Mutations in a minibinder against a Parabacteroides DUF4369 protein

The target was a DUF4369 domain-containing protein from Parabacteroides.

Target sequence: MKRFYLFLSILFLTIFMSSCSNDPSNPSPEEGYSKLIIKAETKSANEPTEEIIFTGDDILWFNGTTKEIRFKDNYYQQNSISLYANIKFYLDDKYLFSTLTRVSDVNSQIFNSPVFYYSIIENKFFINDGYPDIAVLGSLTEIQKIRDENMQAIANEWDKFIGYMKKVNKYKE

Starting binder sequence: DEVKRAFLRFYKDQRPRLKEIIEDLREQIAEEEEEVRENPTPEAIAKLAKSIDRLEFLEEHLAELEANIEELEEELA

Predicted structure:
């Protein structure tokens, strides 16, 4: 049984101590059998476990221009996204990267690292390099530079995710 | 303060749109309630329950949005 080292209740604790470990490796877009799994740690303080919250099969598509991810059933429409502080992406049982989770229309914090968020108004989910969208912040170049650096830190793993979406014909532009 | 003003503008733009969504959902719930009264199938009951859960979700987030607007207005005053 795997140990979860991201074991913290948001209700009782300060900001997550984030430790992102990125292995620089070249993705292989030609892998014939790829299994994308997204896991989150439960909020239970007594026995935190990781659970699968969605898989590649739940996804209709990801749009690389708009950053929208569309699910077959709007899987997170019923407030499930607020149960988690972050989520982890795995491809073929190999950890790729993590994102924070947010419900976008009610949070005033700026995040300059990868985030999975739900827009209540648009009823849409996004995976983007930060929150809010840089256009909301007047396209400040200093903020965009920080976001670019954080994305560069996971570029190889992100490319594997994009390669998976292209391979299964679920990538749009 | 520039970033806070950007958030305040964004939230103030979202507030009336979220209120309209909530109002539309209340109307939808009224229609679904009538459907259940006339034909209480498991499918109709489940649809109504889902809509009520959605309304609770939206109302909670509207309250949080309004609190964030008030907080930002105080910080920028």
């Amino acid at each position: 049984m795997k140990r979860f080292y991201l074991f913290l209740s948001i209700l009782f604790l300060t900001i997550f101590m984030s430790s992102c470990s990125n292995d620089p490796s070249n993705p292989s877009p030609e892998e014939g059998y790829s299994k994308l799994i997204i896991k989150a740690e439960t909020k239970s303080a007594n026995e935190p476990t990781e659970e699968i919250i969605f898989t590649g099969d739940d996804i209709l598509w990801f749009n690389g221009t708009t950053k929208e991810i569309r699910f077959k059933d709007n899987y997170y429409q019923q407030n499930s996204i607020s149960l988690y502080a972050n989520i982890k992406f795995y491809l073929d049982d190999k950890y790729l990267f993590s994102t924070l989770t947010r419900v976008s229309d009610v949070n005033s914090q700026i995040f300059n690292s990868p985030v999975f968020y739900y827009s209540i108004i648009e009823n849409k989910f996004f995976i983007n390099d930060g929150y809010p969208d840089i256009a909301v912040l007047g396209s400040l170049t200093e903020i965009q530079k920080i976001r670019d650096e954080n994305m560069q830190a996971i570029a190889n793993e992100w490319d594997k995710f994009i390669g998976y979406m292209k391979k299964v014909n679920k990538y749009k532009e | 303060d520039e970033v806070k003003r950007a958030f305040l503008r964004f939230y103030k733009d979202q507030r009336p749109r979220l209120k309209e969504i909530i109002e539309d959902l209340r109307e939808q719930i009224a229609e679904e309630e009538e459907e259940v009264r006339e034909n209480p199938t498991p499918e109709a009951i489940a649809k109504l329950a889902k809509s009520i859960d959605r309304l609770e979700f939206l109302e909670e987030h509207l309250a949080e949005l309004e609190a964030n607007i008030e907080e930002l207005e105080e910080e920028l005053a």

All structures and outcomes were derived by comparing computed predictions, and none was measured.

1. When V3F, F7G and F57L were introduced, the predicted verdict for binding was severe impairment. In the first helix, V3 had rested on target I110, and F7 on target S108, Q109, I110 and P132. In the second, F57 had covered target Y118 and I120. The variant could not be placed reliably. Losing the F7 ring was a plausible cause, although the mutations could not be separated.

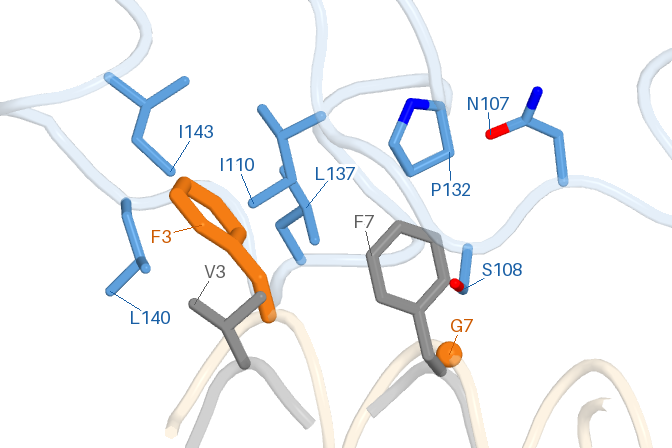
F7G and V3F overlaid on the earlier pose near target S108, I110 and P132, with old side chains gray, new ones orange and target residues blue. Dashes in these pictures mark polar contacts in a single prediction; only those that persist from model to model count as bonds in the text.

2. Against the target, the F57K form was predicted to perform on a par with the parent sequence, which was kept. Lysine exchanged the ring's packing for a hydrogen bond to target N79. Meanwhile, binder L58 settled against target I120 and binder R54 bonded to its backbone, which may have compensated.

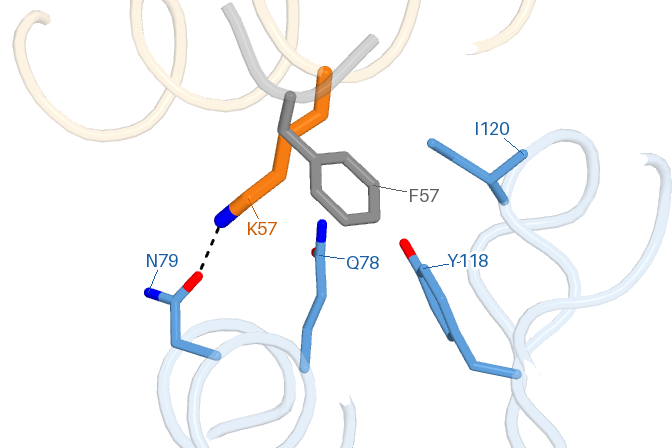
F57K with target Q78, N79, Y118 and I120.

3. For R54M with L65I, the model expected binding to fall, and neither was retained. Both lay in the second helix, where R54 had hydrogen-bonded to target Y118 and L65 had only grazed target D105 and V106. No dependable pose emerged. Methionine cannot donate arginine's hydrogen bonds, making R54M the likelier cause.

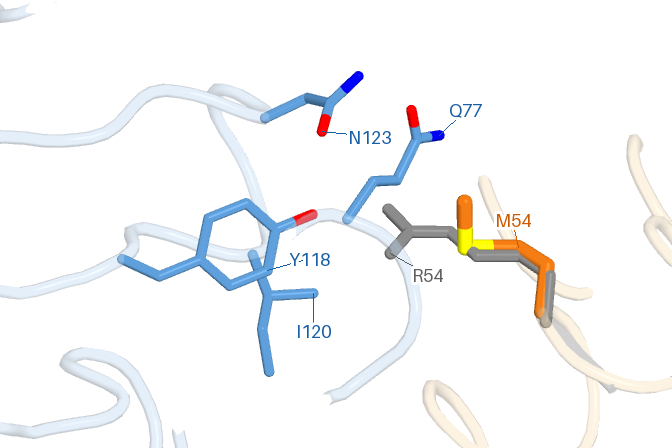
R54M overlaid on the earlier pose, near target Y118, I120 and N123.

4. For the K50I and R54K variant, predicted affinity relative to the parent sequence fell, and it was discarded. K50, in the second helix, had no lasting target contact, and the new pose was uncertain. Lysine preserved the charge at position 54, so arginine's reach and bonding geometry may have mattered, though K50I could also have contributed.

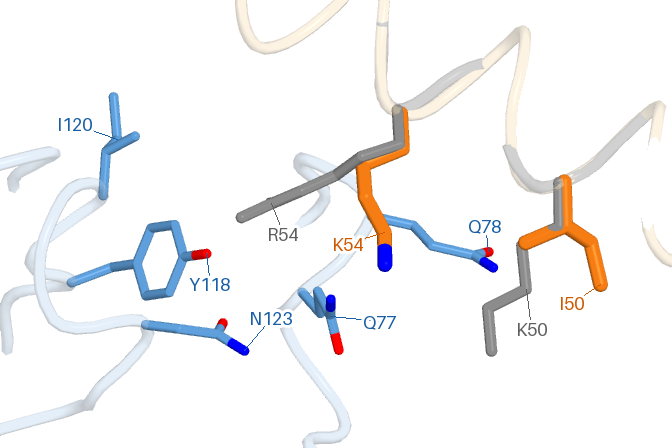
R54K and K50I overlaid on the earlier pose, near target Q77, Q78 and Y118.

5. The F10W substitution was neutral with respect to predicted affinity and was not adopted. This first-helix position had packed against target V136, and the larger indole also reached target D105. Binder F7, however, lost contact with target Q109, perhaps cancelling any benefit.

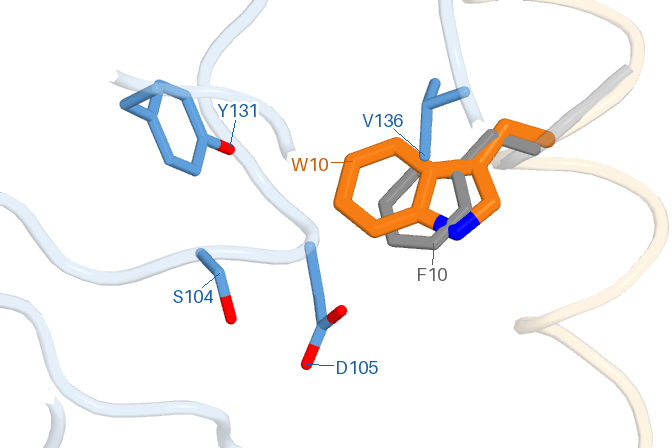
F10W with target S104, D105, Y131 and V136.

6. Evaluation of the L18V and K50H mutant flagged a predicted gain in affinity, and it became the parent sequence. In the first helix, L18 had only brushed target I120 and I121, whereas the shorter V18 packed on I121. Position 50 still had no persistent partner. Binder Y11 gained hydrogen bonds to target S108 and the V106 backbone, and binder R54 to the target I120 backbone. This suggested better seating of both helices, attributable to neither mutation alone.

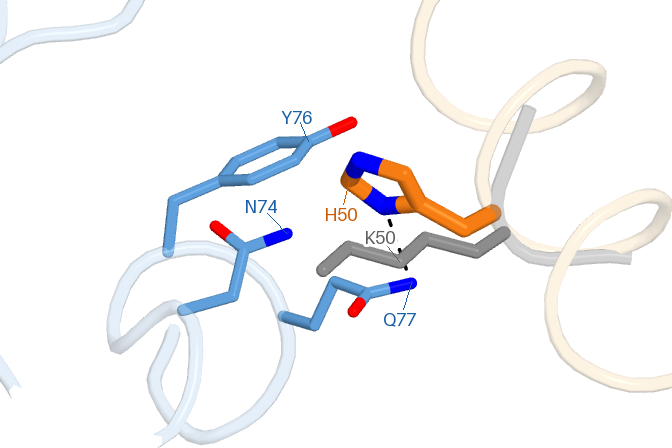
K50H near target N74, Y76 and Q77, with the old binder overlaid on the new pose.

7. With A6V, F7Y and L65Y introduced, the predicted verdict was impairment, and the parent sequence stood. The binder adopted a different pose. V6 packed on target L137 and L140, where alanine had scarcely met the surface. Y7 kept target I110, reached L137 and hydrogen-bonded to N112, but left S108, Q109 and P132. Position 65 moved from target V106 to S108. The new contacts apparently did not replace the original fit.

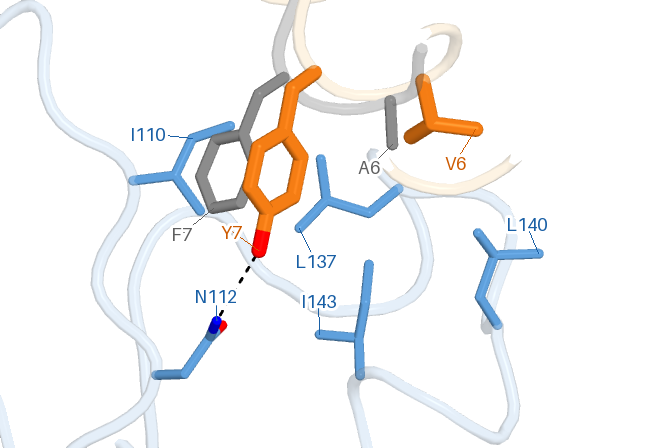
F7Y and A6V near target I110, N112, L137 and L140, with the old binder overlaid on the new pose.

8. The form carrying A6V, D53N and R54G was predicted to perform far worse than the parent sequence and was dropped. Its position on the target was unresolved. A6 and the second-helix D53 had made little or no contact, whereas R54 had bonded to the target I120 backbone and lain against target N123. Glycine removed that side chain and tends to destabilize helices, offering a likely but unisolated explanation.

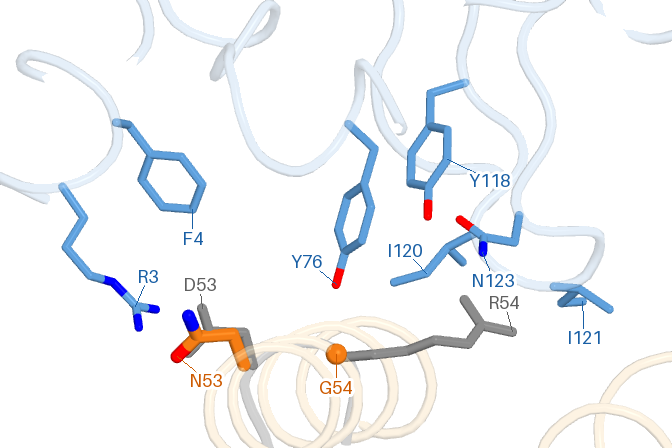
R54G and D53N overlaid on the earlier pose, near target Y118, I120 and N123.

9. For I21G with L72V, binding was expected to fall, and the pair was not kept. I21, in the first helix, had packed against target I121, while L72, late in the second, had skimmed target S108. Neither replacement held a contact, and the pose changed, consistent with the loss of a hydrophobic support.

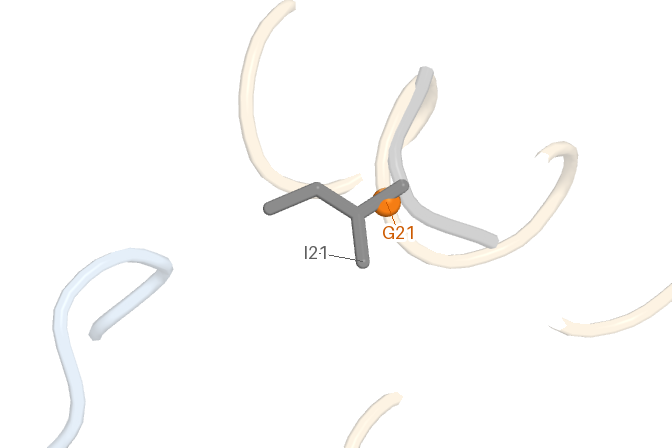
I21G, with the old binder overlaid on the new pose and no target residue close enough to draw.

10. For the I21F and A49G variant, predicted affinity declined, leaving the parent sequence in place. In an altered pose, F21 met target D105, V106 and I120 instead of I121. Position 49 stayed clear of the target. The ring may have been too bulky for the original site, or glycine may have weakened the second helix.

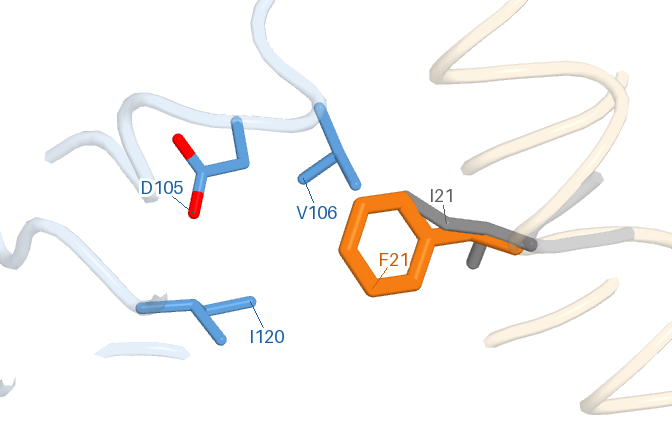
I21F near target D105, V106 and I120, with the old binder overlaid on the new pose.

11. The Y11H substitution left predicted affinity essentially unchanged and was not adopted here. Like tyrosine, this first-helix histidine packed on target V106 and hydrogen-bonded to target S108, but its backbone partner became target D105 instead of V106 and S108. Either polar ring thus seemed to suit this loop.

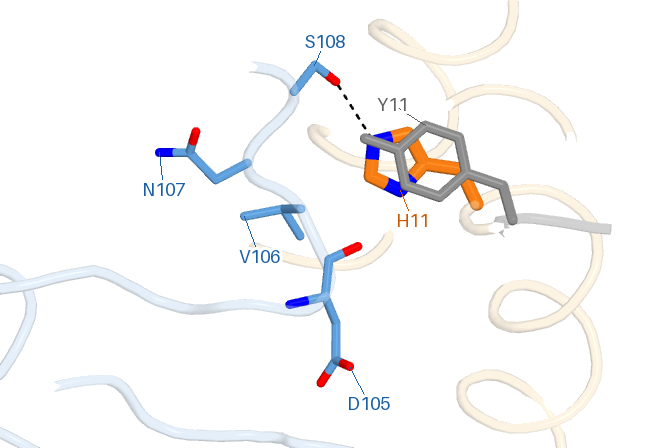
Y11H with target D105, V106, N107 and S108.

12. Assessment of the F7Q, H50N and E64Y mutant flagged a steep drop in predicted affinity, and it was set aside. No trustworthy pose was obtained. H50 had lacked a stable contact, but F7 had lain across target S108, Q109, I110 and P132, and the second-helix E64 against target V106. Either a polar amide at position 7 or a bulky ring at 64 could have disturbed the fit.

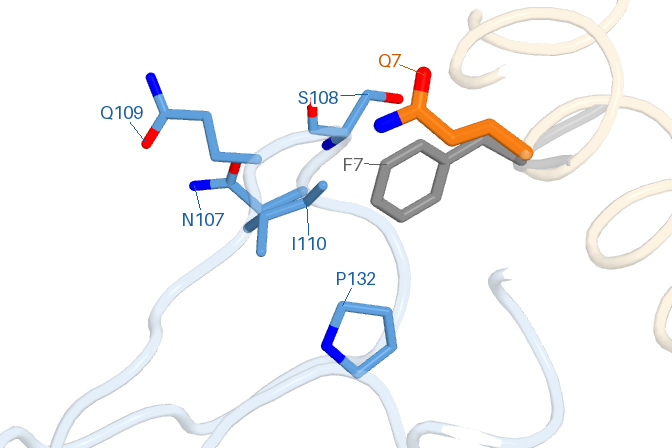
F7Q overlaid on the earlier pose, near target S108, Q109, I110 and P132.

13. When H50M and N68L were introduced, the predicted verdict was severe impairment, and both were rejected. M50 reached target N74 as the pose shifted. N68, in the second helix, had hydrogen-bonded to the target V106 backbone, which a leucine side chain cannot do. Binder Y11 lost its bond to the same backbone, suggesting a loosened hold on the loop.

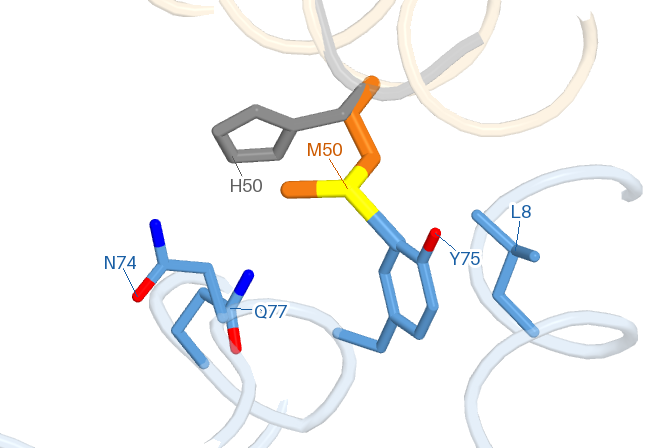
H50M near target N74, Y75 and Q77, with the old binder overlaid on the new pose.

14. Against the target, the I21V form was predicted to perform worse than the parent sequence, so isoleucine stayed. Valine, one carbon smaller, only grazed target I120 and I121, and binder Y11 lost a hydrogen bond to target S108. Together with the glycine and phenylalanine variants, this implied that the site preferred isoleucine's size and shape.

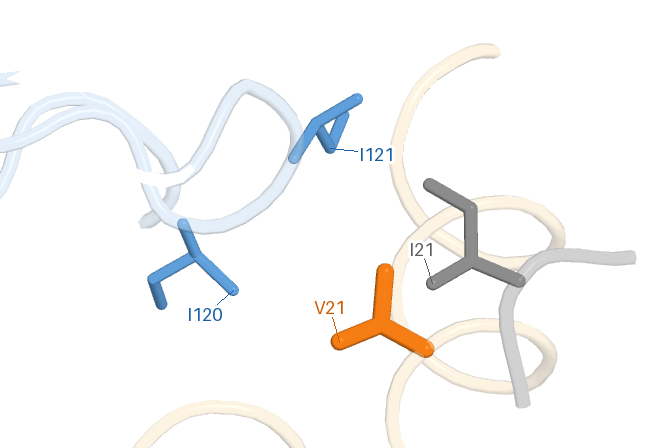
I21V with target I120 and I121.

15. For A6Y, Y11H and A44S, the model expected binding to rise sharply, and this variant became the parent sequence. Y6 packed on target V136, which alanine had hardly reached, while binder F10 left that residue. H11 bonded to target S108 and the backbone of D105 and N107, and binder Q14 gained a bond to target D105. Position 44, in the second helix, remained without a steady contact. Since Y11H alone had been neutral, the gain plausibly involved Y6, perhaps in cooperation with H11, although A44S could not be excluded.

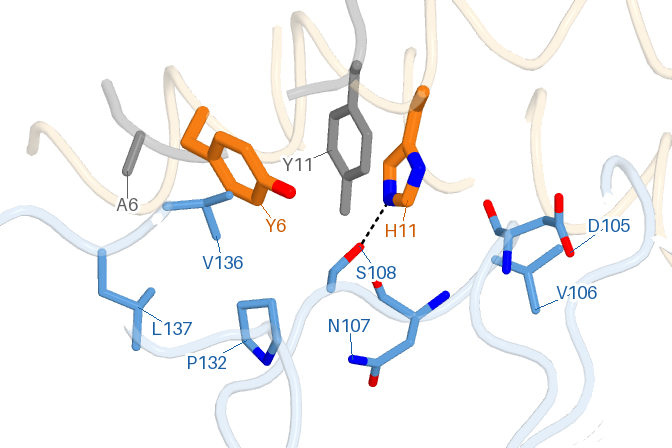
Y11H and A6Y with target D105, V106, N107, S108 and V136.

16. For the H61K variant, predicted affinity rose, and it became the parent sequence. Both residues at this second-helix position hydrogen-bonded to target S82 and packed on target V103, V106 and I120, so the list of partners did not explain the gain. Lysine's flexible hydrocarbon stem and terminal amine may have fitted this mixed surface better. Binder R54 also gained a hydrogen bond to target Q78.

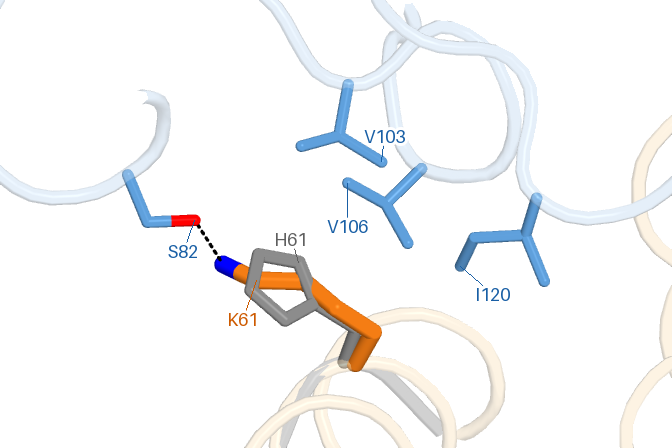
H61K with target S82, V103, V106 and I120.

17. The F10M, L58M and N68H substitutions together reduced predicted affinity and were not carried forward. F10 had been packing on target D105, whereas methionine made only glancing contacts there. M58 preserved the packing on target I120, and H68 kept the bond to the target V106 backbone. Loss of the ring at position 10 was therefore the most visible, though unproven, cause.

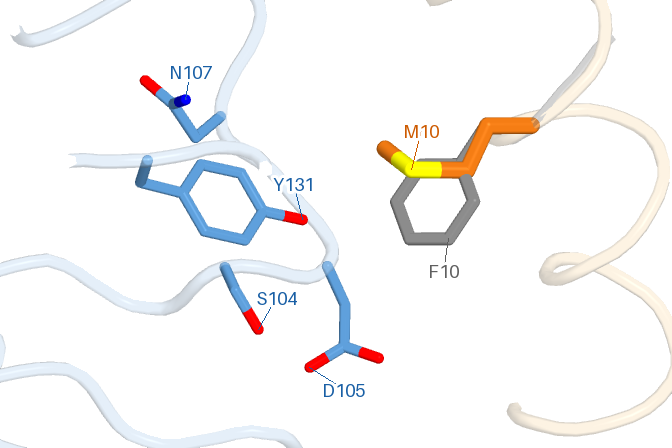
F10M with target S104, D105, N107 and Y131.

18. Evaluation of the K61A mutant flagged a large loss of predicted affinity, and lysine was retained. Alanine gave up the bond to target S82 and the packing on target V103, and only skimmed V106 and I120. Binder H50 and D53 also lost their contacts with target Y75. A methyl group was presumably too short to fill the site that histidine and lysine had occupied.

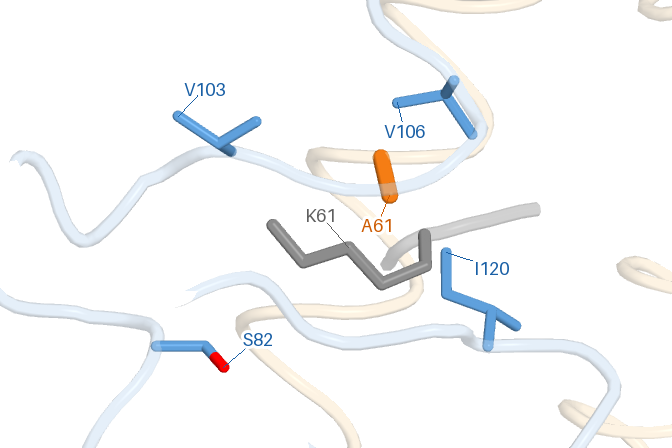
K61A with target S82, V103, V106 and I120.

The best design came from trial 16 and carried A6Y, Y11H, L18V, A44S, K50H and H61K. It had a confidently modelled interface and was predicted to bind far better than the starting binder.

Final binder sequence: DEVKRYFLRFHKDQRPRVKEIIEDLREQIAEEEEEVRENPTPESIAKLAHSIDRLEFLEEKLAELEANIEELEEELA

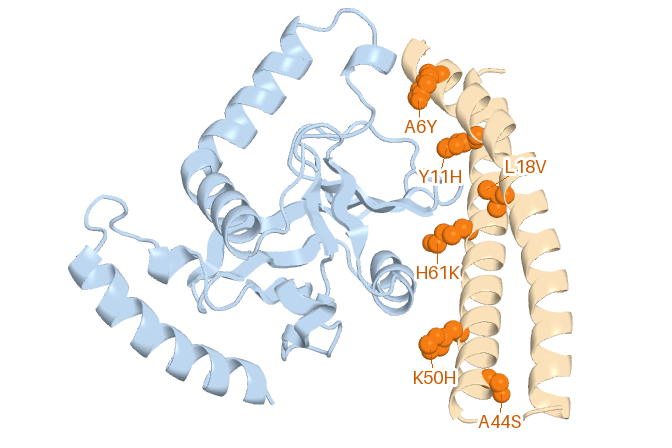
The final complex, with the target pale blue, the binder pale orange and side chains that differ from the start as orange spheres.

Overall, the predictions favored a binder that held the target loop from D105 to I110 with both rings and hydrogen bonds. In the first helix, this meant phenylalanine at position 7, an aromatic residue at 10, and a polar ring at 11, with Q14 bonding to target D105. The best design also placed Y6 against target V136. From the second helix, N68 bonded to the target V106 backbone.

On the neighboring hydrophobic patch, the clearest preferences, each shown by single mutations, were isoleucine at binder position 21 against target I120 and I121, and lysine at 61, lying along target V103, V106 and I120 and bonding to S82. Arginine appeared to suit position 54, where it reached target Q78 and Y118, whereas 57 tolerated phenylalanine or lysine. The predictions argued against shortening the side chains at 21 and 61. Less directly, since other mutations accompanied them, they disfavored replacing F7 or R54, introducing helical glycines, and removing the hydrogen-bond donor at 68.